# Redesigning a minibinder against the protease Prp

The target was the ribosomal processing cysteine protease Prp from Lachnospiraceae.

Target sequence: MIRVTVTKHHGTYTQLVCDGHAGFAEYGSDIVCAACSMLILNTINGLDAITHTKMDVQSEESGHIEVTFREELNDREMVLLDAMILGLTQVRKEYGNSYLKFYIKEV

Starting minibinder: SDFEEIANFLAEQLLDDPKILFGQLVSLRALVQLARQKDPNISEKVEKKLDEKIKEVLEVADDPEAIKEIKKEVKEIVKELNQ

The two are predicted to dock like this:
């Protein structure tokens, strides 16, 4: 199971926290859990490679990932994160909460 | 557009592992859905084709050659978004 928390402030995302098992191939062989992890990693890769986003990423072998955005996100960065949120929401809707716990915090 | 650039980037990153590929396709479908919400001129054909490929990965996860074929087809589907 994957736990994802996204923090918003005044309409833009400021933090992303993901907890799961180390190594995505090790998530109990469950394709759904792997999909959630890949959505998050694809988004982080896109923010790094496409938008060169100013962010602090901490990644642990346990599967804990923490991303803090140092500056307010621009429109392109928001597209990447909005797409991630939509994908996670669809996975939760299609397969239920037993694979993914997803929280959005407004501060 | 930003959606086309991002979709093409993600499509070049597709992997042969069916667990990883499934997640990558869900990510692509979500991106296309978001693009259509913001631009109603974008056809629903790409999204529907991606939805079909997501279901196919689940059906053929144990067949490496079928997985490779799905990967090739997805790259072609994403090119349709550039039209």
């Amino acid at each position: 199971m994957i736990r994802v928390t996204v923090t918003k402030h005044h309409g833009t995302y400021t933090q992303l926290v993901c907890d799961g098992h180390a190594g995505f191939a090790e998530y109990g062989s469950d394709i759904v859990c792997a999909a959630c992890s890949m959505l998050i990693l694809n988004t982080i890769n896109g923010l790094d490679a496409i938008t060169h986003t100013k962010m602090d990423v901490q990644s642990e072998e346990s599967g804990h990932i923490e991303v803090t955005f140092r500056e307010e996100l621009n429109d392109r960065e928001m597209v990447l994160l909005d797409a991630m949120i939509l994908g996670l929401t669809q996975v939760r809707k299609e397969y239920g909460n037993s694979y993914l716990k997803f929280y959005i915090k407004e501060v | 557009s930003d959606f086309e650039e991002i979709a093409n980037f993600l499509a070049e990153q597709l992997l042969d592992d069916p667990k990883i590929l499934f997640g990558q396709l869900v990510s692509l479908r979500a991106l296309v859905q978001l693009a259509r919400q913001k631009d109603p001129n974008i056809s629903e054909k790409v999204e529907k084709k991606l939805d079909e490929k997501i279901k196919e990965v689940l059906e053929v996860a144990d067949d490496p050659e079928a997985i490779k074929e799905i990967k090739k087809e997805v790259k072609e589907i994403v090119k349709e978004l550039n039209q």

All structures here were computer models, and all effects on binding were predicted from them rather than measured.

## 1. Val26 to Asn

The first mutant changed Val26, in the binder's second helix, to Asn. The valine had rested against the target's Leu39. Predicted binding went down sharply, and the starting design remained the parent. The mutant had no reliable placement on the target. Asparagine is close to valine in size but polar, so the likely cost was burying an amide against a leucine side chain that offered no hydrogen bond.

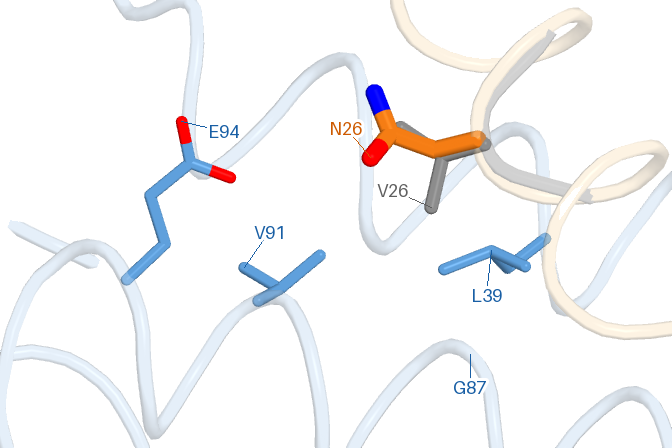
Val26 to Asn, with the old side chain in gray, the new one in orange, and the target's Leu39, Gly87, Val91 and Glu94 in blue. Throughout, dashed lines are the polar contacts of just the one model drawn; the text goes by what most predictions agree on, which may be fewer bonds.

## 2. Glu5 to Asn and Phe22 to Ile

Glu5, in the binder's first helix, had formed a salt bridge with target Arg76, while Phe22, in the second, lay against target Ile31 and Ala35. Once they became Asn and Ile, the binder was predicted to grip far more loosely than the parent. No convincing complex emerged. Losing the charge pair, shrinking the hydrophobic contact, or both could have been responsible.

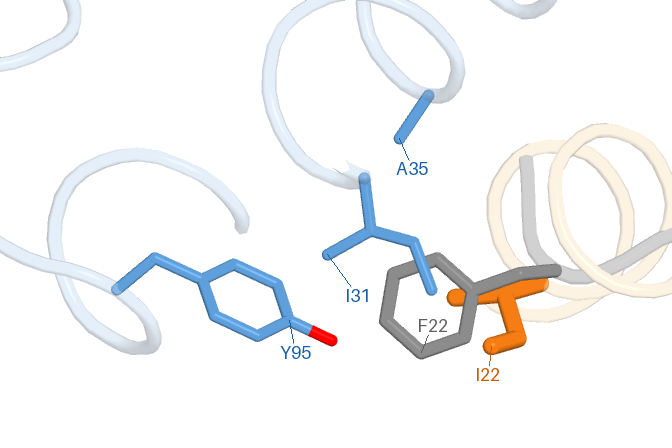
Phe22 to Ile, shown with the target's Ile31, Ala35 and Tyr95.

## 3. Ala30 to Gln

Ala30, in the binder's second helix, had only grazed the target's Ala83, Leu86 and Gly87. Glutamine rendered the binder much less sticky in the prediction, and left its position on the target uncertain. A light contact need not mean spare room: alanine's methyl group may have been about all that fitted against this target helix.

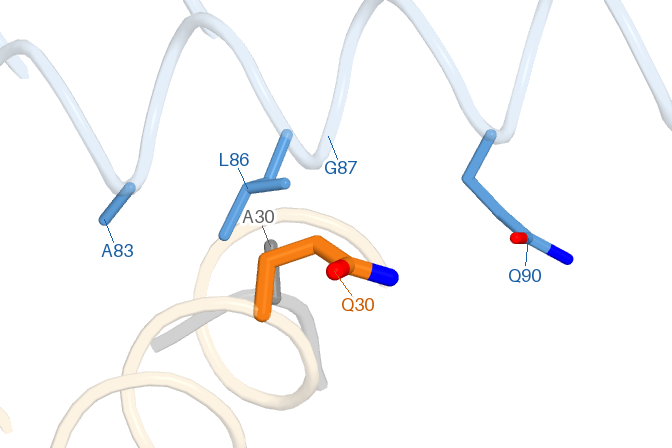
Ala30 to Gln beside the target's Ala83, Leu86, Gly87 and Gln90.

## 4. Gln33 to Arg

One turn further along, the binder's Gln33 had brushed target Leu86 and Gln90. The arginine mutant was scored, and the predicted verdict was detrimental, though less severely than for the earlier mutants. Arginine added length and a positive charge, but without a dependable model of the complex, no contacts could explain the loss in this parent.

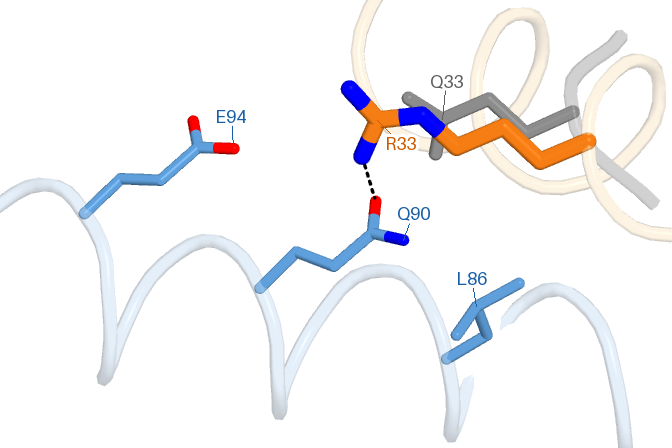
Gln33 to Arg with the target's Leu86, Gln90 and Glu94.

## 5. Ala30 to Glu

This mutant put glutamate in place of the binder's Ala30, which sat lightly against target Ala83, Leu86 and Gly87. Scoring placed its predicted binding far below the parent's, with no well-defined bound arrangement. As with glutamine, size was a plausible problem, perhaps compounded by the cost of taking a charged group out of water.

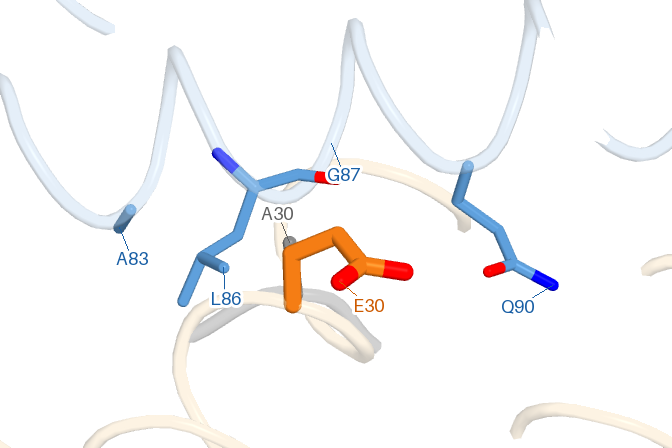
Ala30 to Glu with the target's Ala83, Leu86, Gly87 and Gln90.

## 6. Lys19 to Tyr

Lys19, early in the binder's second helix, had made only glancing contact with the target's Ser29, Ile31 and Ala34. With tyrosine there, predicted binding went up greatly, and this mutant became the parent.

The new ring settled against target Ile31. Elsewhere on the binder, Val26 gained contact with target Ala35 as Phe22 lost it, and Arg29 lost its salt bridge to target Glu94. A broad aromatic face probably covered the hydrophobic isoleucine better than a flexible, charged lysine had.

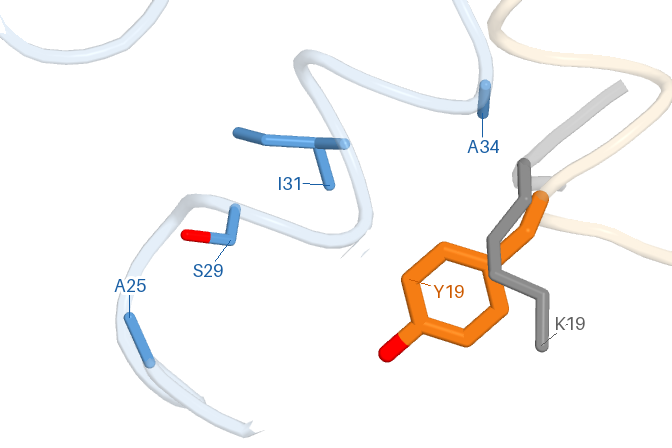
Lys19 to Tyr near the target's Ala25, Ser29, Ile31 and Ala34.

## 7. Phe9 to Val and Leu10 to Val

Two neighbors in the binder's first helix both became valine. Phe9 had covered target Asn45, Ala49 and Ile50, and Leu10 had leaned on target Asn42. Once both replacements were made, the expected grip was far looser than the parent's, and the binder could not be placed with confidence. Valine is shorter than either residue and less comfortable in a helix, so lost reach or a weakened helix could have mattered at either site.

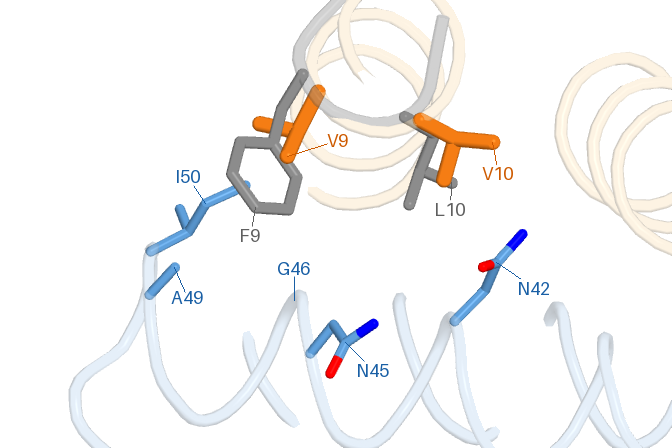
Phe9 to Val and Leu10 to Val, laid onto the parent's pose, with the target's Asn42, Asn45, Gly46, Ala49 and Ile50.

## 8. Gly23 to Leu

Gly23, in the binder's second helix, had skimmed the target's Ala34, Ala35 and Met38. Leucine was predicted to make the binder far less sticky, and no trustworthy complex resulted. Leucine usually suits a helix better than glycine does, but here the absence of a side chain probably let the two proteins approach closely.

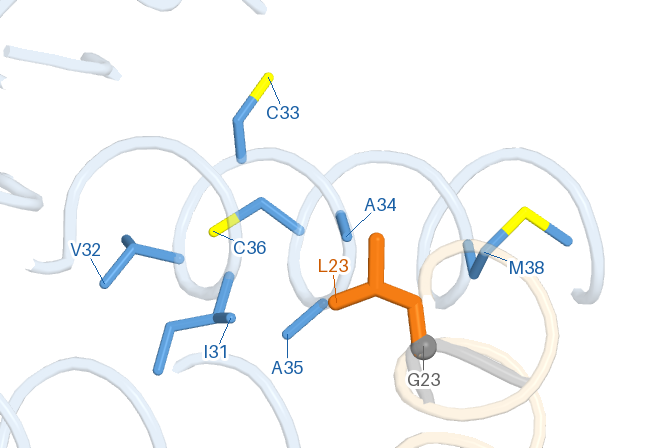
Gly23 to Leu, laid onto the parent's pose, among target residues including Ile31, Ala34, Ala35 and Met38.

## 9. Leu58 to Glu

Leu58 had reached from the binder's third helix to the target's Ile31. The computed verdict on replacing it with glutamate was detrimental. Glu58 made only faint contact with target Ile31 and Tyr95. The binder's Phe22 regained target Ala35, and its Arg29 again paired with target Glu94, but these apparently did not compensate for the loss of hydrophobic cover over Ile31.

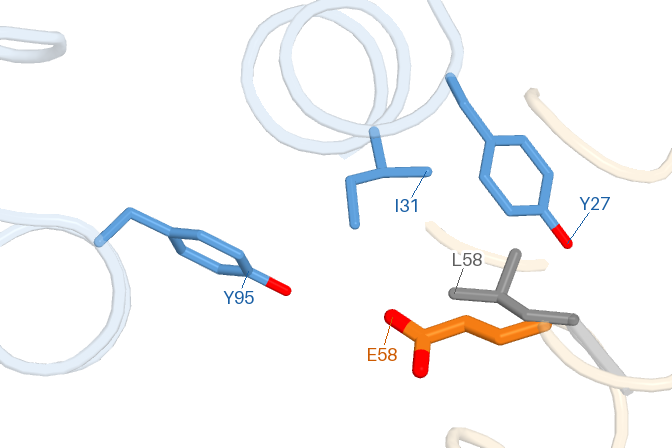
Leu58 to Glu with the target's Tyr27, Ile31 and Tyr95.

## 10. Ile20 to Thr and Gln33 to Leu

In the binder's second helix, Ile20 had pressed against target Met38, and Gln33 had lightly met target Leu86 and Gln90. Scoring put the double mutant's predicted binding far below the parent's. Yet Thr20 still lay against Met38, and Leu33 kept the same marginal contacts. The contacts did not explain the drop, and neither replacement could be singled out.

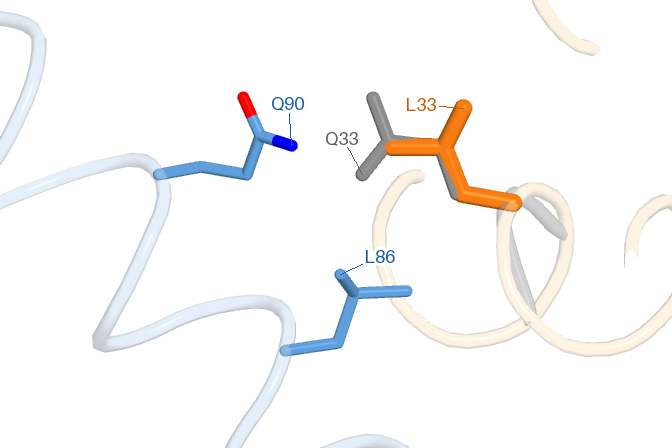
Gln33 to Leu beside the target's Leu86 and Gln90.

## 11. Leu10 to Arg and Ala30 to Met

The binder's Leu10 had rested on target Asn42, while its Ala30 lay just within reach of target Leu39, Ala83, Leu86 and Gly87. With arginine and methionine in their places, predicted binding fell steeply, and the binding arrangement was unresolved. Crowding at position 30 would fit the earlier mutants, but the new charge at position 10 could also have done the damage.

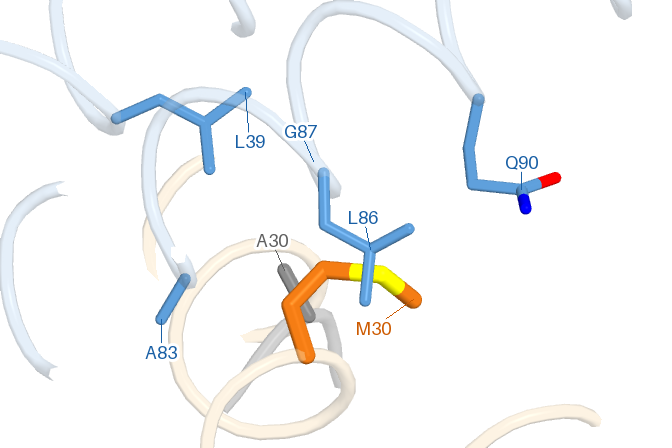
Ala30 to Met with the target's Leu39, Ala83, Leu86, Gly87 and Gln90.

## 12. Gln13 to Asn and Gln37 to Glu

Gln13, in the binder's first helix, had no consistent contact with the target, and Gln37, in the second, only brushed target Leu86. Once they became Asn and Glu, the binder was expected to hold on far more loosely than the parent. No reliable complex was obtained. One replacement shortened a side chain and the other added a charge, but the parent's sparse contacts gave no reason for so large a loss.

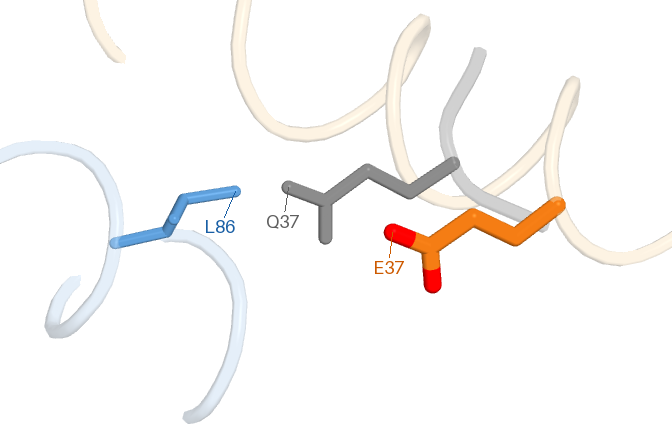
Gln37 to Glu next to the target's Leu86.

## 13. Glu4 to Lys and Leu10 to Trp

Both replacements lay in the binder's first helix, where Glu4 had no lasting target contact and Leu10 sat against target Asn42. Together they rendered the binder stickier in the prediction, and both were carried into the new parent.

Trp10 kept the contact with Asn42, hydrogen-bonded to its backbone and reached target Leu80. The binder's Gln13 gained a hydrogen bond to target Asn45, and its Arg29 recovered the salt bridge to target Glu94. Tryptophan's large ring and NH donor plausibly suited this partly polar, partly hydrophobic patch. Lys4 had no steady target contact, but neither replacement was tried alone, so the gain belonged to the pair.

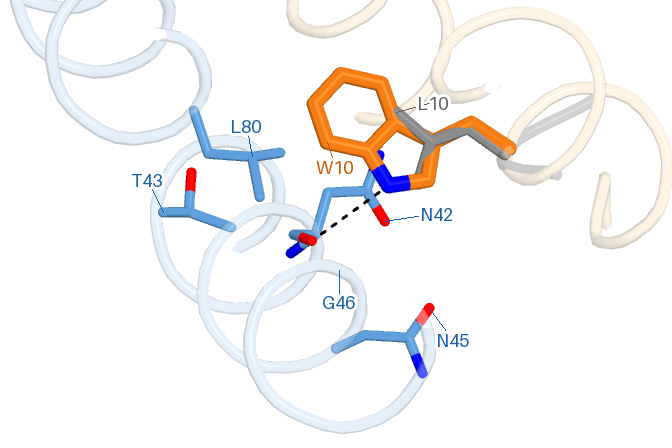
Leu10 to Trp with the target's Asn42, Thr43, Asn45, Gly46 and Leu80.

## 14. Glu5 to Arg

This mutant reversed the charge of the binder's Glu5, a salt-bridge partner of target Arg76. When it was scored, the predicted verdict was strongly detrimental. Arg5 sat close to Arg76, and the binder's Trp10 lost its contact with target Leu80. Turning an attraction into a repulsion was the likely cause, and it may have disturbed how the first helix lay on the target.

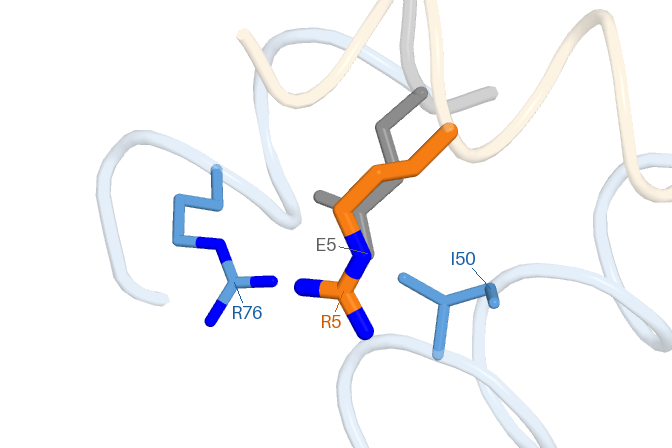
Glu5 to Arg with the target's Ile50 and Arg76.

## 15. Arg29 to Lys and Ala30 to Val

In the binder's second helix, Arg29 had paired with target Glu94, and Ala30 had grazed target Leu39, Ala83, Leu86 and Gly87. Scoring placed this mutant far below the parent in predicted binding, with no clear docking position. Lysine preserved the charge, and an earlier parent had managed without that salt bridge. This suggested that even valine was too bulky at position 30, though the paired change left the question open.

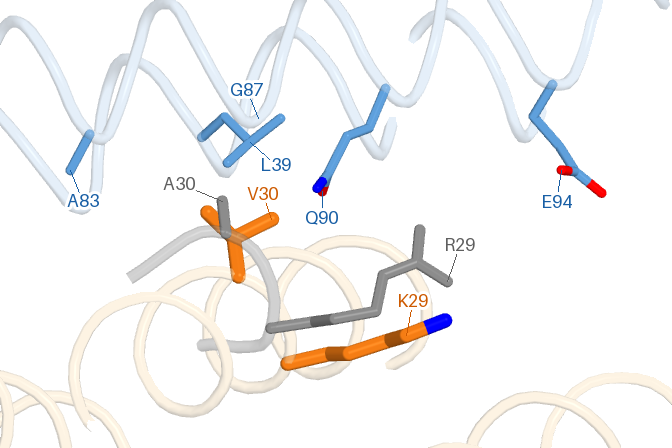
Arg29 to Lys and Ala30 to Val with the target's Leu39, Ala83, Gly87, Gln90 and Glu94.

## 16. Gln33 to Arg

Gln33 to Arg came up again, now in a parent carrying Lys4, Trp10 and Tyr19, where the glutamine made only slight contact with target Leu86. Predicted binding went up, and the mutant became the parent.

Arg33 lay along target Gln90 and hydrogen-bonded to it, while the binder's Arg29 lost its salt bridge to target Glu94. The same replacement had lowered predicted binding in the starting design. Perhaps the intervening changes had seated the binder so that arginine's long side chain could make use of Gln90.

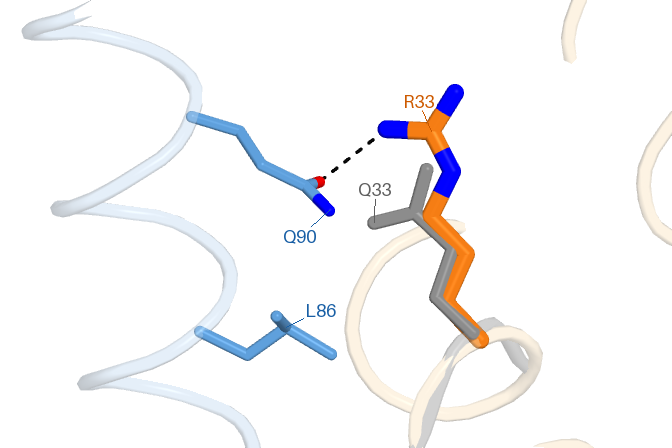
Gln33 to Arg beside the target's Leu86 and Gln90.

## 17. Trp10 to Arg

The binder's Trp10 had touched target Asn42 and Leu80 and hydrogen-bonded to the Asn42 backbone. Once it became arginine, the predicted grip was far looser than the parent's, and no credible bound arrangement remained. Arginine is also large and can donate hydrogen bonds, so the site probably needed hydrophobic bulk, which both leucine and tryptophan had supplied.

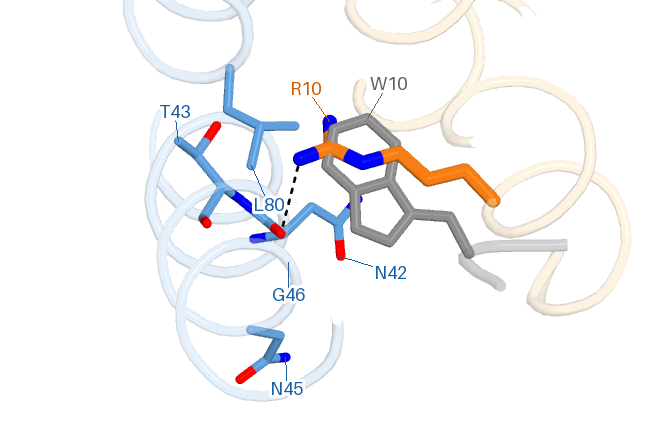
Trp10 to Arg with the target's Asn42, Thr43, Asn45, Gly46 and Leu80.

## The final design

The best design was mutant 16, which carried Glu4 to Lys, Leu10 to Trp, Lys19 to Tyr and Gln33 to Arg. Its predicted binding was far better than that of the starting design, and its interface was modelled with confidence.

Final sequence: SDFKEIANFWAEQLLDDPYILFGQLVSLRALVRLARQKDPNISEKVEKKLDEKIKEVLEVADDPEAIKEIKKEVKEIVKELNQ

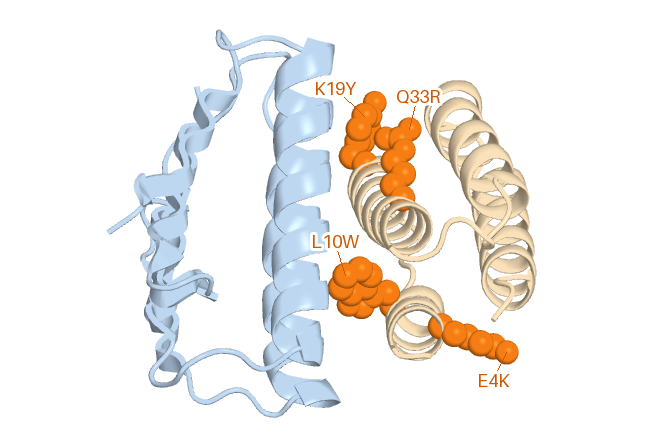
The whole final complex, with the target in pale blue, the binder in pale orange and the side chains that differ from the start as orange spheres.

## What this target wants from a binder

Along the binder's first helix, the predictions favored negative charge facing target Arg76, supplied by Asp2 and Glu5, together with a hydrophobic face. Phe3 met target Val79, Ile6 met Ile50 and Leu80, and Phe9 covered Asn45, Ala49 and Ile50. Position 10 suited a large hydrophobic residue, with tryptophan spanning target Asn42 and Leu80, and Gln13 added a hydrogen bond to target Asn45.

Around target Ile31, the predictions favored aromatic and aliphatic cover from the binder's Tyr19, Phe22 and Leu58, with the tyrosine giving the largest gain. Val26, Leu31 and Leu34 continued the hydrophobic surface along the second helix, meeting target residues that included Leu39 and Ala83. Polar binder residues completed the interface: Gln24 lay against target Met38, Ser27 hydrogen-bonded to target Asn42, and Arg33 to target Gln90, although that arginine helped only in the later parent.

The predictions argued against positive charge at binder positions 5 and 10, and against polar or charged replacements for Val26 and Leu58. They also favored keeping Gly23 and Ala30 small. Both made only faint contact with the target, yet every mutant that enlarged either one was predicted to bind far worse.